The surface this binder covers on its target, a GNAT family acetyltransferase from Rhodovulum, spans a helix bearing aspartates and a tryptophan, the neighboring strands, and loops containing histidine and proline.

Target sequence: MTVIRAARPQYAPAMAFLLNRVIAEGGSTAIEHPVTQDDMLTWMQDAPDRSCWHVALSQAGDLAEFQWAEPHPGLPRDAADIASFVCADHRQRGTGTELFQLTQAACRAHGYRWINAAIRSDNAGGLRFYARLGFTTWKTDPDARLCNGQVTGKTYKRFDL

The starting design is a three-helix minibinder of 63 residues: MDELKRRAEARMIKYLAMYGPEVDERYIDYIIEELVERNPEIDEDLVKEIRYELKKLMEEYLQ

Computed backbone of the complex, before any changes:
């Protein structure tokens, strides 16, 4: 049975490890370089009154997936920006839906009106995931690229709270 | 150690990593505004130094 709960600082090493595996797999995140556990701690503490972070733990206690929502300078103040990270060996377990139930409740409590997801347009799995959660597309940028120059496009989806 | 500077730079690196070429001066302004809000007694010279370093980081990261 998977345990879903708010992230805590002691999970930062496992969260960094998972994110680095997702980055190494490629194809789903725009992040190109490994992150440290100190980066993760700093990010988690960045806006505690306007952010939320949730983890999914396996029955063995291994971190399987995590999700955050936070303010973003390119969005209106009433919108949160969401990110979800799961490795390929865990993608088919349905924990992302359970994480999102907690995320949307936390975003409502913080006073947000909607949640934005910025997804690489070449990330078919990510596009399907947010669509199944009820996100709808509101903007696309087919010319968007990573810092390394790779053109991936970007699709922006929203979920109204 | 300049903990406030280190945290501002870590946040900037996150934005550059996640959004790449979309990052501009608005992201720096956002970081600085929240920094000042959370640290109302912050030294103005330190704020100027942090802003300068974030701009340098942005320019180097984005070529």
């Amino acid at each position: 049975m998977t345990v879903i709960r708010a992230a805590r600082p002691q999970y930062a090493p496992a969260m960094a490890f998972l994110l680095n595996r997702v980055i190494a797999e490629g194809g789903s995140t725009a992040i190109e370089h490994p992150v440290t556990q100190d980066d993760m701690l700093t990010w988690m503490q960045d806006a505690p009154d306007r952010s939320c972070w949730h983890v999914a733990l396996s029955q063995a206690g291994d971190l399987a997936e995590f999700q955050w929502a936070e303010p973003h300078p390119g969005l209106p103040r009433d919108a949160a920006d969401i990110a979800s990270f799961v490795c390929a060996d865990h993608r088919q377990r349905g924990t992302g839906t359970e994480l999102f139930q907690l995320t949307q409740a936390a975003c409502r409590a913080h006073g947000y009106r909607w949640i934005n997801a910025a997804i690489r347009s070449d990330n078919a799995g990510g596009l399907r995931f947010y669509a199944r959660l009820g996100f709808t597309t509101w903007k696309t940028d087919p010319d968007a690229r990573l810092c390394n120059g790779q053109v991936t496009g970007k699709t922006y989806k929203r979920f109204d709270l | 150690m300049d903990e406030l500077k280190r945290r501002a730079e870590a946040r900037m690196i996150k934005y550059l990593a996640m959004y790449g070429p979309e990052v501009d001066e608005r992201y720096i302004d956002y970081i600085i505004e929240e920094l000042v809000e959370r640290n109302p007694e912050i030294d103005e010279d330190l704020v100027k130094e942090i802003r300068y370093e974030l701009k340098k980081l942005m320019e180097e990261y984005l070529q």

All structures and outcomes here are computed, not measured, with each effect drawn from a comparison of predicted interfaces. Mutations are always in the binder, and each mutant is compared with the parent, the best design so far.

## R11L+Y30F

Problem: R11, in helix 1, forms a salt bridge with target D46, and Y30, in helix 2, rests on target P73. Would R11L+Y30F hurt binding?

Solution: No, no real effect is predicted, and the parent stays. L11 touches target D46 without the charge pairing, while F30 reaches target P71 as well as P73. The salt bridge may be dispensable, or its loss offset.

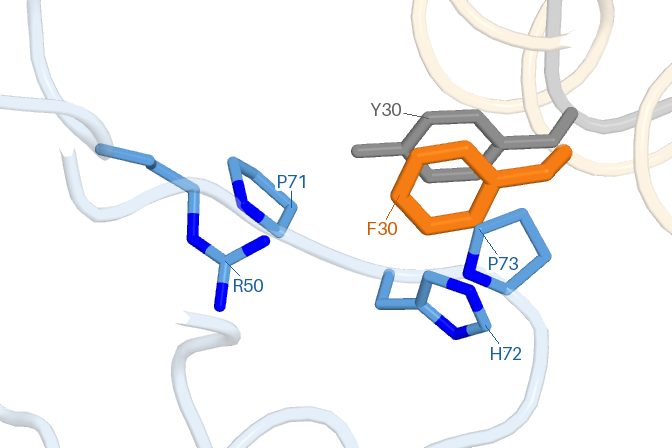
Y30F near target P71, H72 and P73, with the old side chain gray, the new one orange and target residues blue. These views use one predicted model apiece and draw its polar contacts as dashes; the description keeps to bonds found in a majority of the models.

## Y30R+R38I

Problem: In helix 2, Y30 touches target P73 and R38 pairs with target D49. Does the binder bind better with Y30R+R38I?

Solution: No, predicted binding is about the same. R30 hydrogen-bonds to the backbone of target H72, P73 and L75, and binder E37 pairs with target R77. However, R30 also sits near that positive charge and I38 loses steady contact, so the changes may cancel.

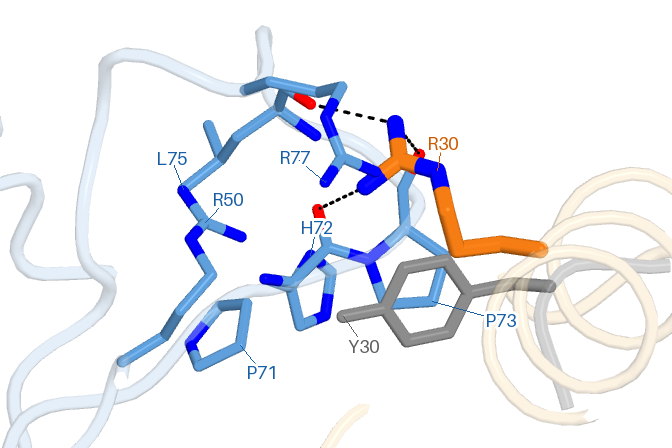
Y30R near target H72, P73, L75 and R77.

## K14R+E22R

Problem: K14, in helix 1, lies against target W43 and pairs with target D46 and E70. Loop residue E22 pairs with target K154 and hydrogen-bonds to target Y156. Should I prioritize K14R+E22R?

Solution: No, predicted binding falls. The mutant cannot be placed reliably on the target, so its contacts are unknown. Reversing the charge beside target K154 is a plausible cause, but the bulkier R14 could contribute.

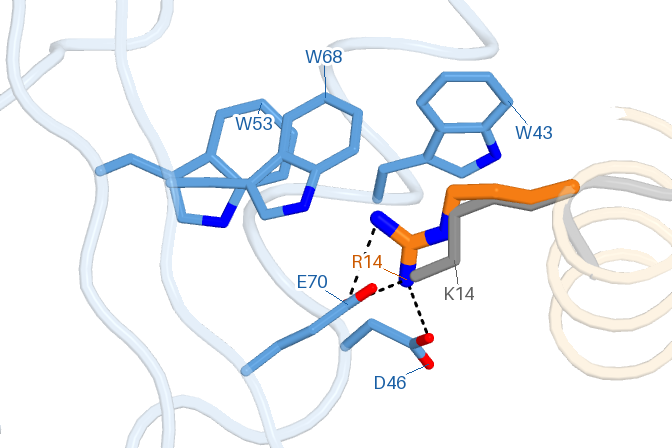
K14R near target W43, D46, W68 and E70.

## L62S

Problem: L62, in helix 3, only grazes target C147. Does L62S undermine what the parent does well?

Solution: No, it is predicted to keep pace. The small, polar serine makes no lasting contact, suggesting that the leucine adds little to the interface.

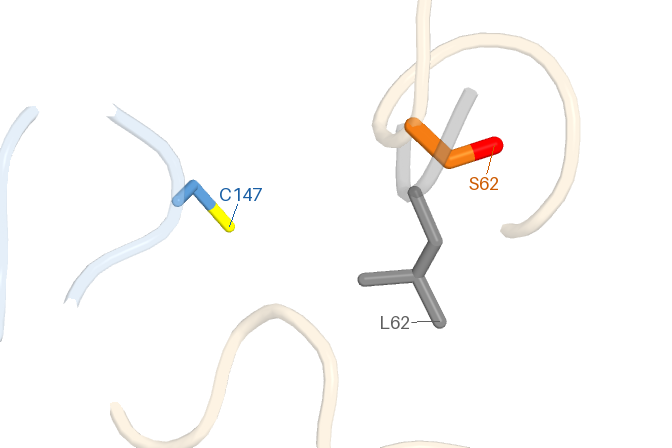
L62S near target C147.

## R11K

Problem: R11 lies against target D46 and pairs with its charge. Does binding get worse or better with R11K?

Solution: Most likely neither, by the prediction. Lysine is also long and positive, and preserves both interactions. The starting design remains the parent.

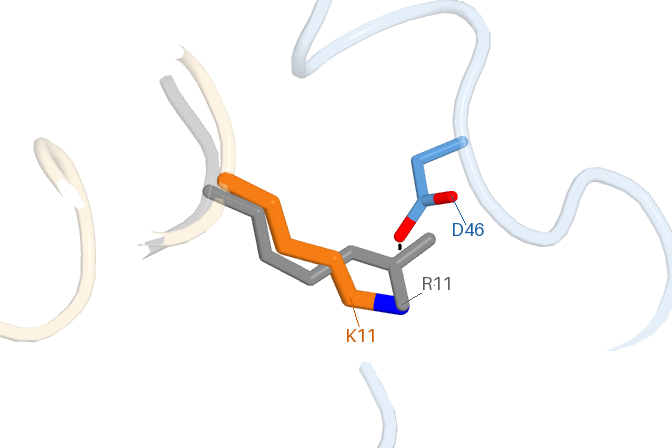
R11K beside target D46.

## R11L+A17D

Problem: In helix 1, R11 pairs with target D46 and A17 touches target I31. Would R11L+A17D hurt how the binder sticks?

Solution: No, it is predicted to help greatly, and this mutant becomes the parent. L11 nestles against target T42, W43 and D46. D17 hydrogen-bonds to target H33 and the backbone of target E32 and H33, despite the nearby glutamate's charge. The backbone of binder M18 also bonds to target K154, while binder A10 leaves target T42. Leucine packing and aspartate's fit to the loop may both contribute, since neither mutation is tested alone.

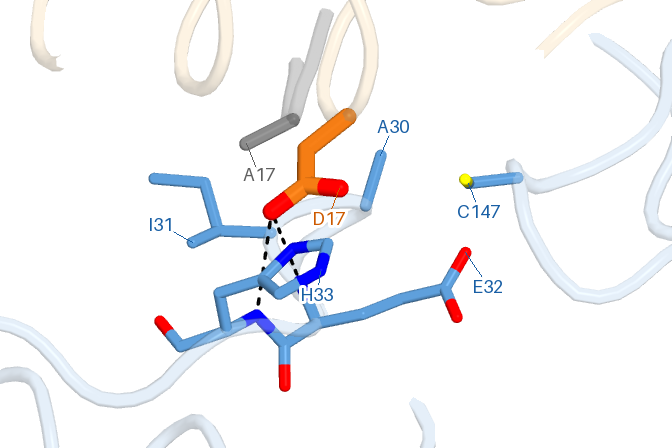
A17D beside target I31, E32 and H33.

## I13Q+R26Y

Problem: I13, in helix 1, brushes target H33, and R26, in helix 2, skims target P73 and G74. Does the binder bind better with I13Q+R26Y?

Solution: No, it is predicted to bind worse. Y26 settles on target P73 and binder R38 bonds to the backbone of target D46. However, binder L11 loses target T42 and W43, and D17 loses its bond to the backbone of target E32. Helix 1 may be nudged out of position.

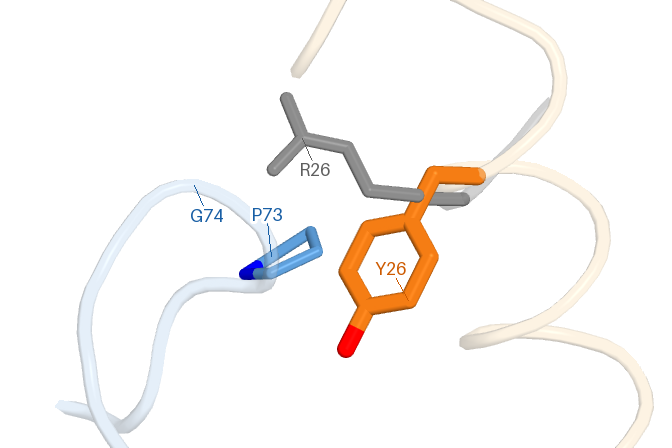
R26Y near target P73 and G74.

## D17R+Y27H

Problem: D17 hydrogen-bonds to the target loop at E32 and H33. Y27, in helix 2, covers target H72 and P73, bonding to the histidine. Should I prioritize D17R+Y27H?

Solution: No, predicted binding falls sharply. R17 abandons the loop for target D39, H27 keeps only target P73, and binder R6, R7 and A10 lose contacts with target T42 or W43. Weakened contact with both loops and the helix probably outweighs binder P21's new packing against target L146 and C147.

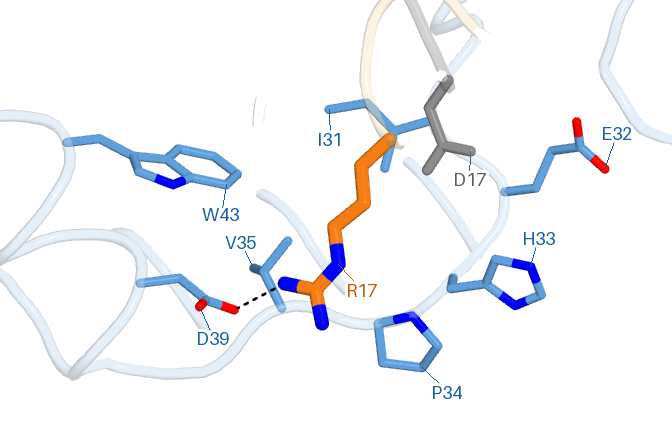
D17R near target I31, E32, H33 and D39.

## E34R

Problem: E34, in helix 2, hardly reaches target D46 and A47. Does E34R undermine the parent's interface?

Solution: No, it builds on it with a large predicted gain and is carried forward. R34 hydrogen-bonds to the backbone of target D46, lies against target A47 and forms a salt bridge with target D49. A long, positive side chain likely suits this acidic patch much better than another negative charge.

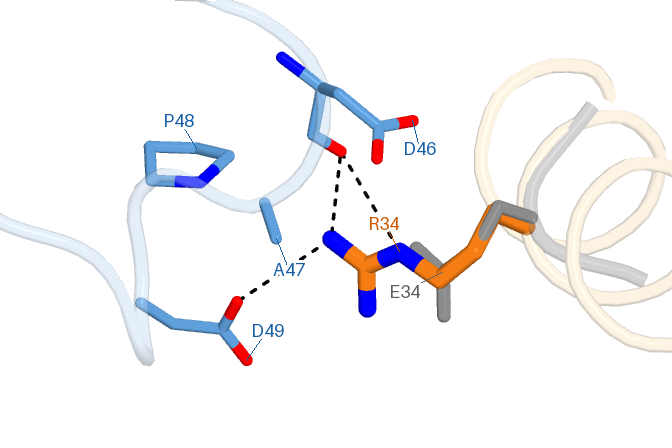
E34R beside target D46, A47, P48 and D49.

## Y27R

Problem: Y27 rests on target H72 and P73 and hydrogen-bonds to the former. Can you tell me whether binding gets worse or better with Y27R?

Solution: Worse, by the prediction. R27 keeps those contacts, but binder Y15 loses target P73 and binder R34 loses its bridge to target D49. An aromatic ring may support the surrounding interface better than a flexible chain.

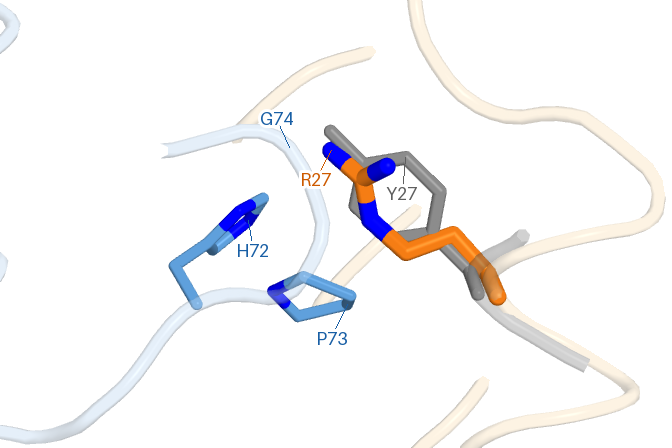
Y27R beside target H72, P73 and G74.

## K14Q+Y15F

Problem: K14 lies against target W43 and W68 and pairs with target E70. Its neighbor Y15 touches target H72 and P73. Would K14Q+Y15F hurt binding?

Solution: Yes, it is predicted to hurt badly. Q14 trades the salt bridge for a hydrogen bond and loses target W68, while binder Y61 stops packing against target H33. F15 keeps its contacts, so losing lysine's charge and reach is the likelier cause, though it is not isolated.

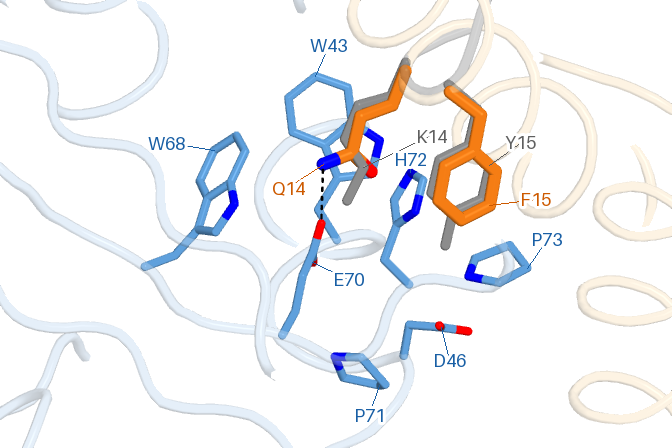
K14Q+Y15F near target W43, W68, E70, H72 and P73.

## R7T

Problem: R7, in helix 1, leans on target T42. Does the binder bind better with R7T?

Solution: No, predicted binding is worse. The shorter T7 still touches target T42, so the contacts do not explain the result. Threonine's branched side chain is generally less suited to helices, which may matter.

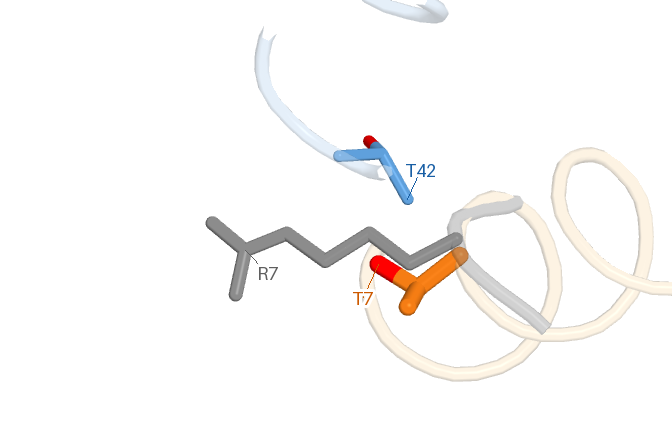
R7T beside target T42.

## D2S

Problem: D2, in the binder's opening loop, has no stable contact with the target. Should I prioritize D2S?

Solution: There is no particular reason to, as predicted binding is essentially unchanged. S2 makes no stable contact either, so this charge seems unimportant to the interface.

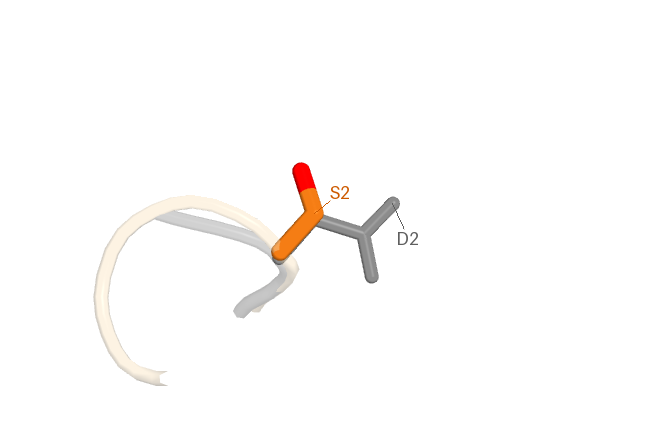
D2S, with no target residue close enough to be drawn.

## Y19E+R34L

Problem: Y19, in helix 1, touches target H72 and A118 and hydrogen-bonds to target D81. R34 engages target D46, A47 and D49. Does Y19E+R34L undermine the parent's strengths?

Solution: Yes, it is predicted to. E19 bonds to target H72 and pairs with target K154, but puts a negative charge near target D81. L34 merely touches target D46. Binder Y15 also loses target H72, and binder E22 its bond to target Y156. Both repulsion and the loss of arginine's polar contacts could be responsible.

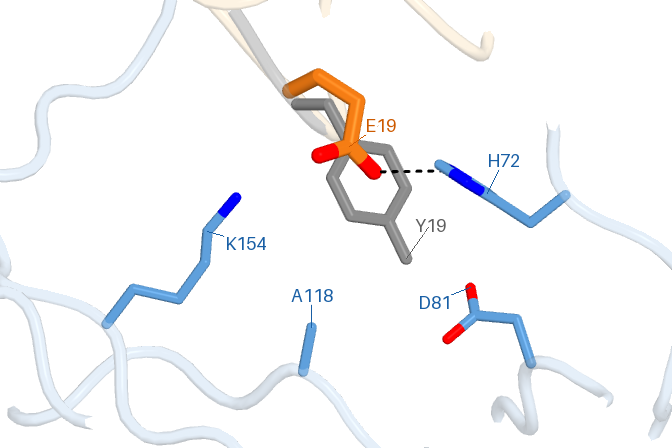
Y19E near target H72, D81, A118 and K154.

## L54M

Problem: L54, in helix 3, makes no consistent contact with the target. Does binding get worse or better with L54M?

Solution: Most likely neither, as modelled. M54 also stays off the interface. Binder R34 loses its bridge to target D49, suggesting that this particular pairing is not essential.

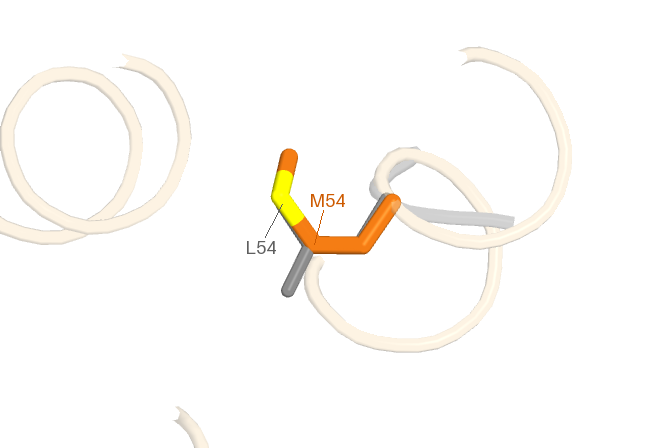
L54M, with no target residue near enough to show.

## A10S+Y30F

Problem: A10, in helix 1, touches target D39, and its backbone hydrogen-bonds to target W43. Y30 rests on target P73. Would A10S+Y30F hurt binding?

Solution: No, it is predicted to help, and both mutations join the parent. S10 hydrogen-bonds to target D39 and W43, and F30 covers target P71 and P73. Binder R34 switches its bridge from target D49 to D46, while binder R6 and Y15 lose contacts with target D39 and H72, respectively. Serine's small hydroxyl plausibly helps, since Y30F appeared earlier in a neutral pair, but neither mutation is isolated.

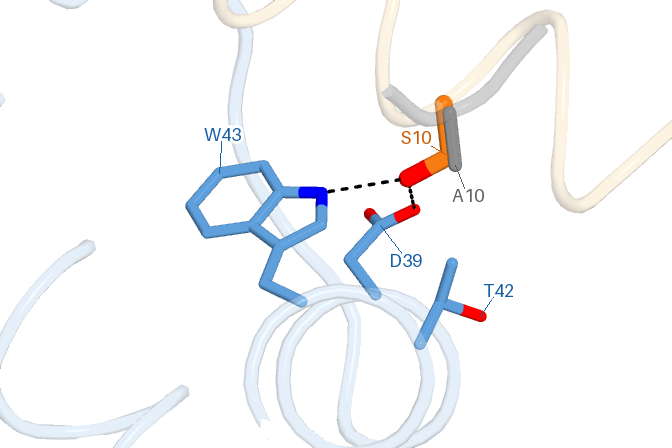
A10S beside target D39, T42 and W43.

## Y27F

Problem: Y27 lies over target H72 and P73, with a hydrogen bond to the histidine. Does the binder bind better with Y27F?

Solution: No, predicted binding is about the same, and tyrosine stays. F27 loses the bond but keeps the packing. Together with Y27R, this suggests that the ring matters more than the hydroxyl.

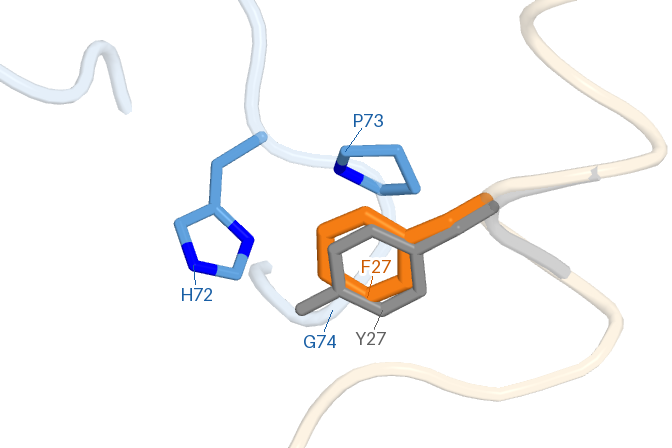
Y27F beside target H72, P73 and G74.

## Y61F

Problem: Y61, in helix 3, touches target H33 and C147 and hydrogen-bonds to the histidine. Should I prioritize Y61F?

Solution: Not particularly, since binding is expected to stay level. F61 keeps both packing contacts, so the hydrogen bond appears dispensable. The parent is unchanged.

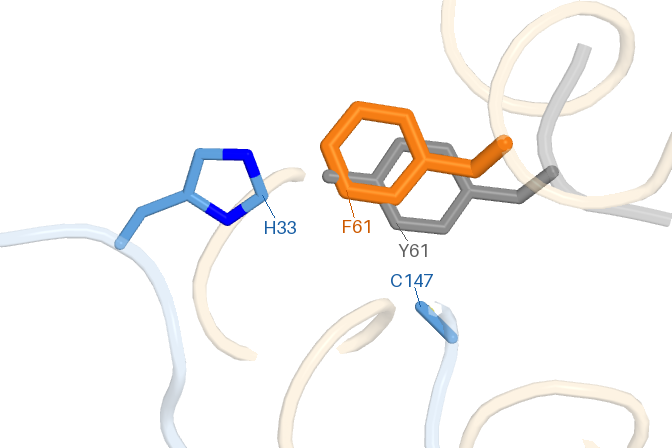
Y61F beside target H33 and C147.

## D17L

Problem: D17 lies along target I31, E32 and H33, hydrogen-bonding to the latter two. Does D17L undermine that part of the parent's performance?

Solution: No, it is predicted to keep pace, though aspartate stays. L17 gives up the bonds and packs against target I23 and I31. Binder M18 exchanges target I31 and K154 for target F85, and binder S10 gains target T42. Hydrophobic contact and relief of the repulsion from target E32 may compensate for the lost bonds.

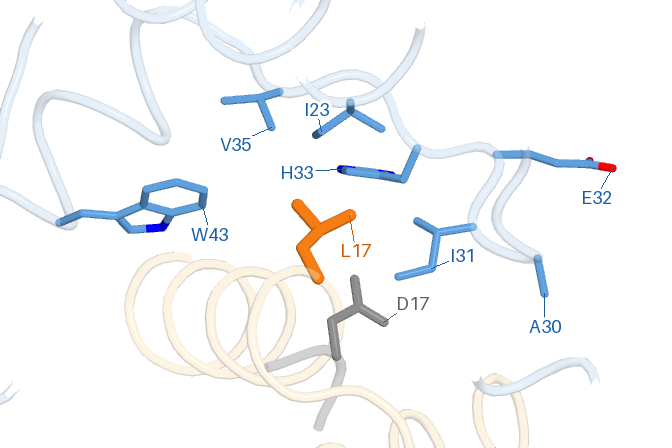
D17L near target I23, I31, E32 and H33.

## What the target wants

The best design carries A10S+L11 in place of R11, along with A17D+Y30F+E34R. It is predicted to bind far better than the starting design, through a confidently modelled interface.

Final sequence: MDELKRRAESLMIKYLDMYGPEVDERYIDFIIERLVERNPEIDEDLVKEIRYELKKLMEEYLQ

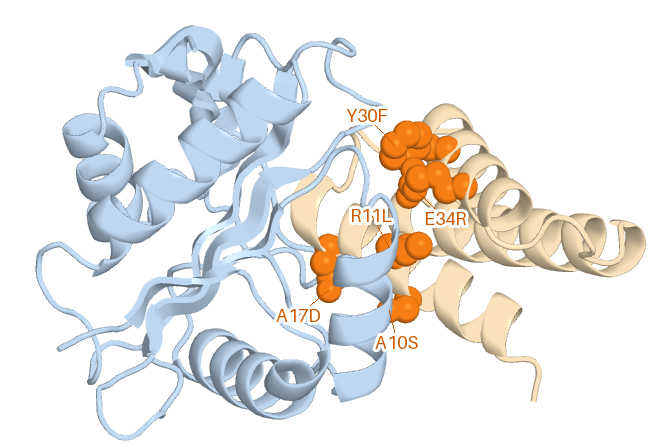
The final complex, with the target pale blue, the binder pale orange and side chains that differ from the start as orange spheres.

The predictions favor an interface carried mainly by binder helix 1. Against the target helix, they favor arginine over threonine at position 7, a small hydrogen-bonding serine at 10 and leucine at 11. Binder K14 supplies a long, positive side chain beside target W43, W68 and E70. Position 17 can meet the target's I31 loop with either aspartate's hydrogen bonds or leucine's packing, while binder Y19 and E22 bond to target D81 and Y156.

On helix 2, the predictions favor six-membered aromatic rings at 27 and 30 against the target's P71 to P73 loop. Arginine at 34, facing the acidic patch at target D46 and D49, gives the clearest gain from a single mutation. Binder positions 2, 54 and 62 tolerate the changes tried, and the hydroxyls of Y27 and Y61 each appear optional.

The predictions argue against R7T, Y27R and glutamate at 34. They also disfavor K14R+E22R, I13Q+R26Y, Y19E+R34L and especially D17R+Y27H and K14Q+Y15F, although each mutation's share of those losses is unresolved.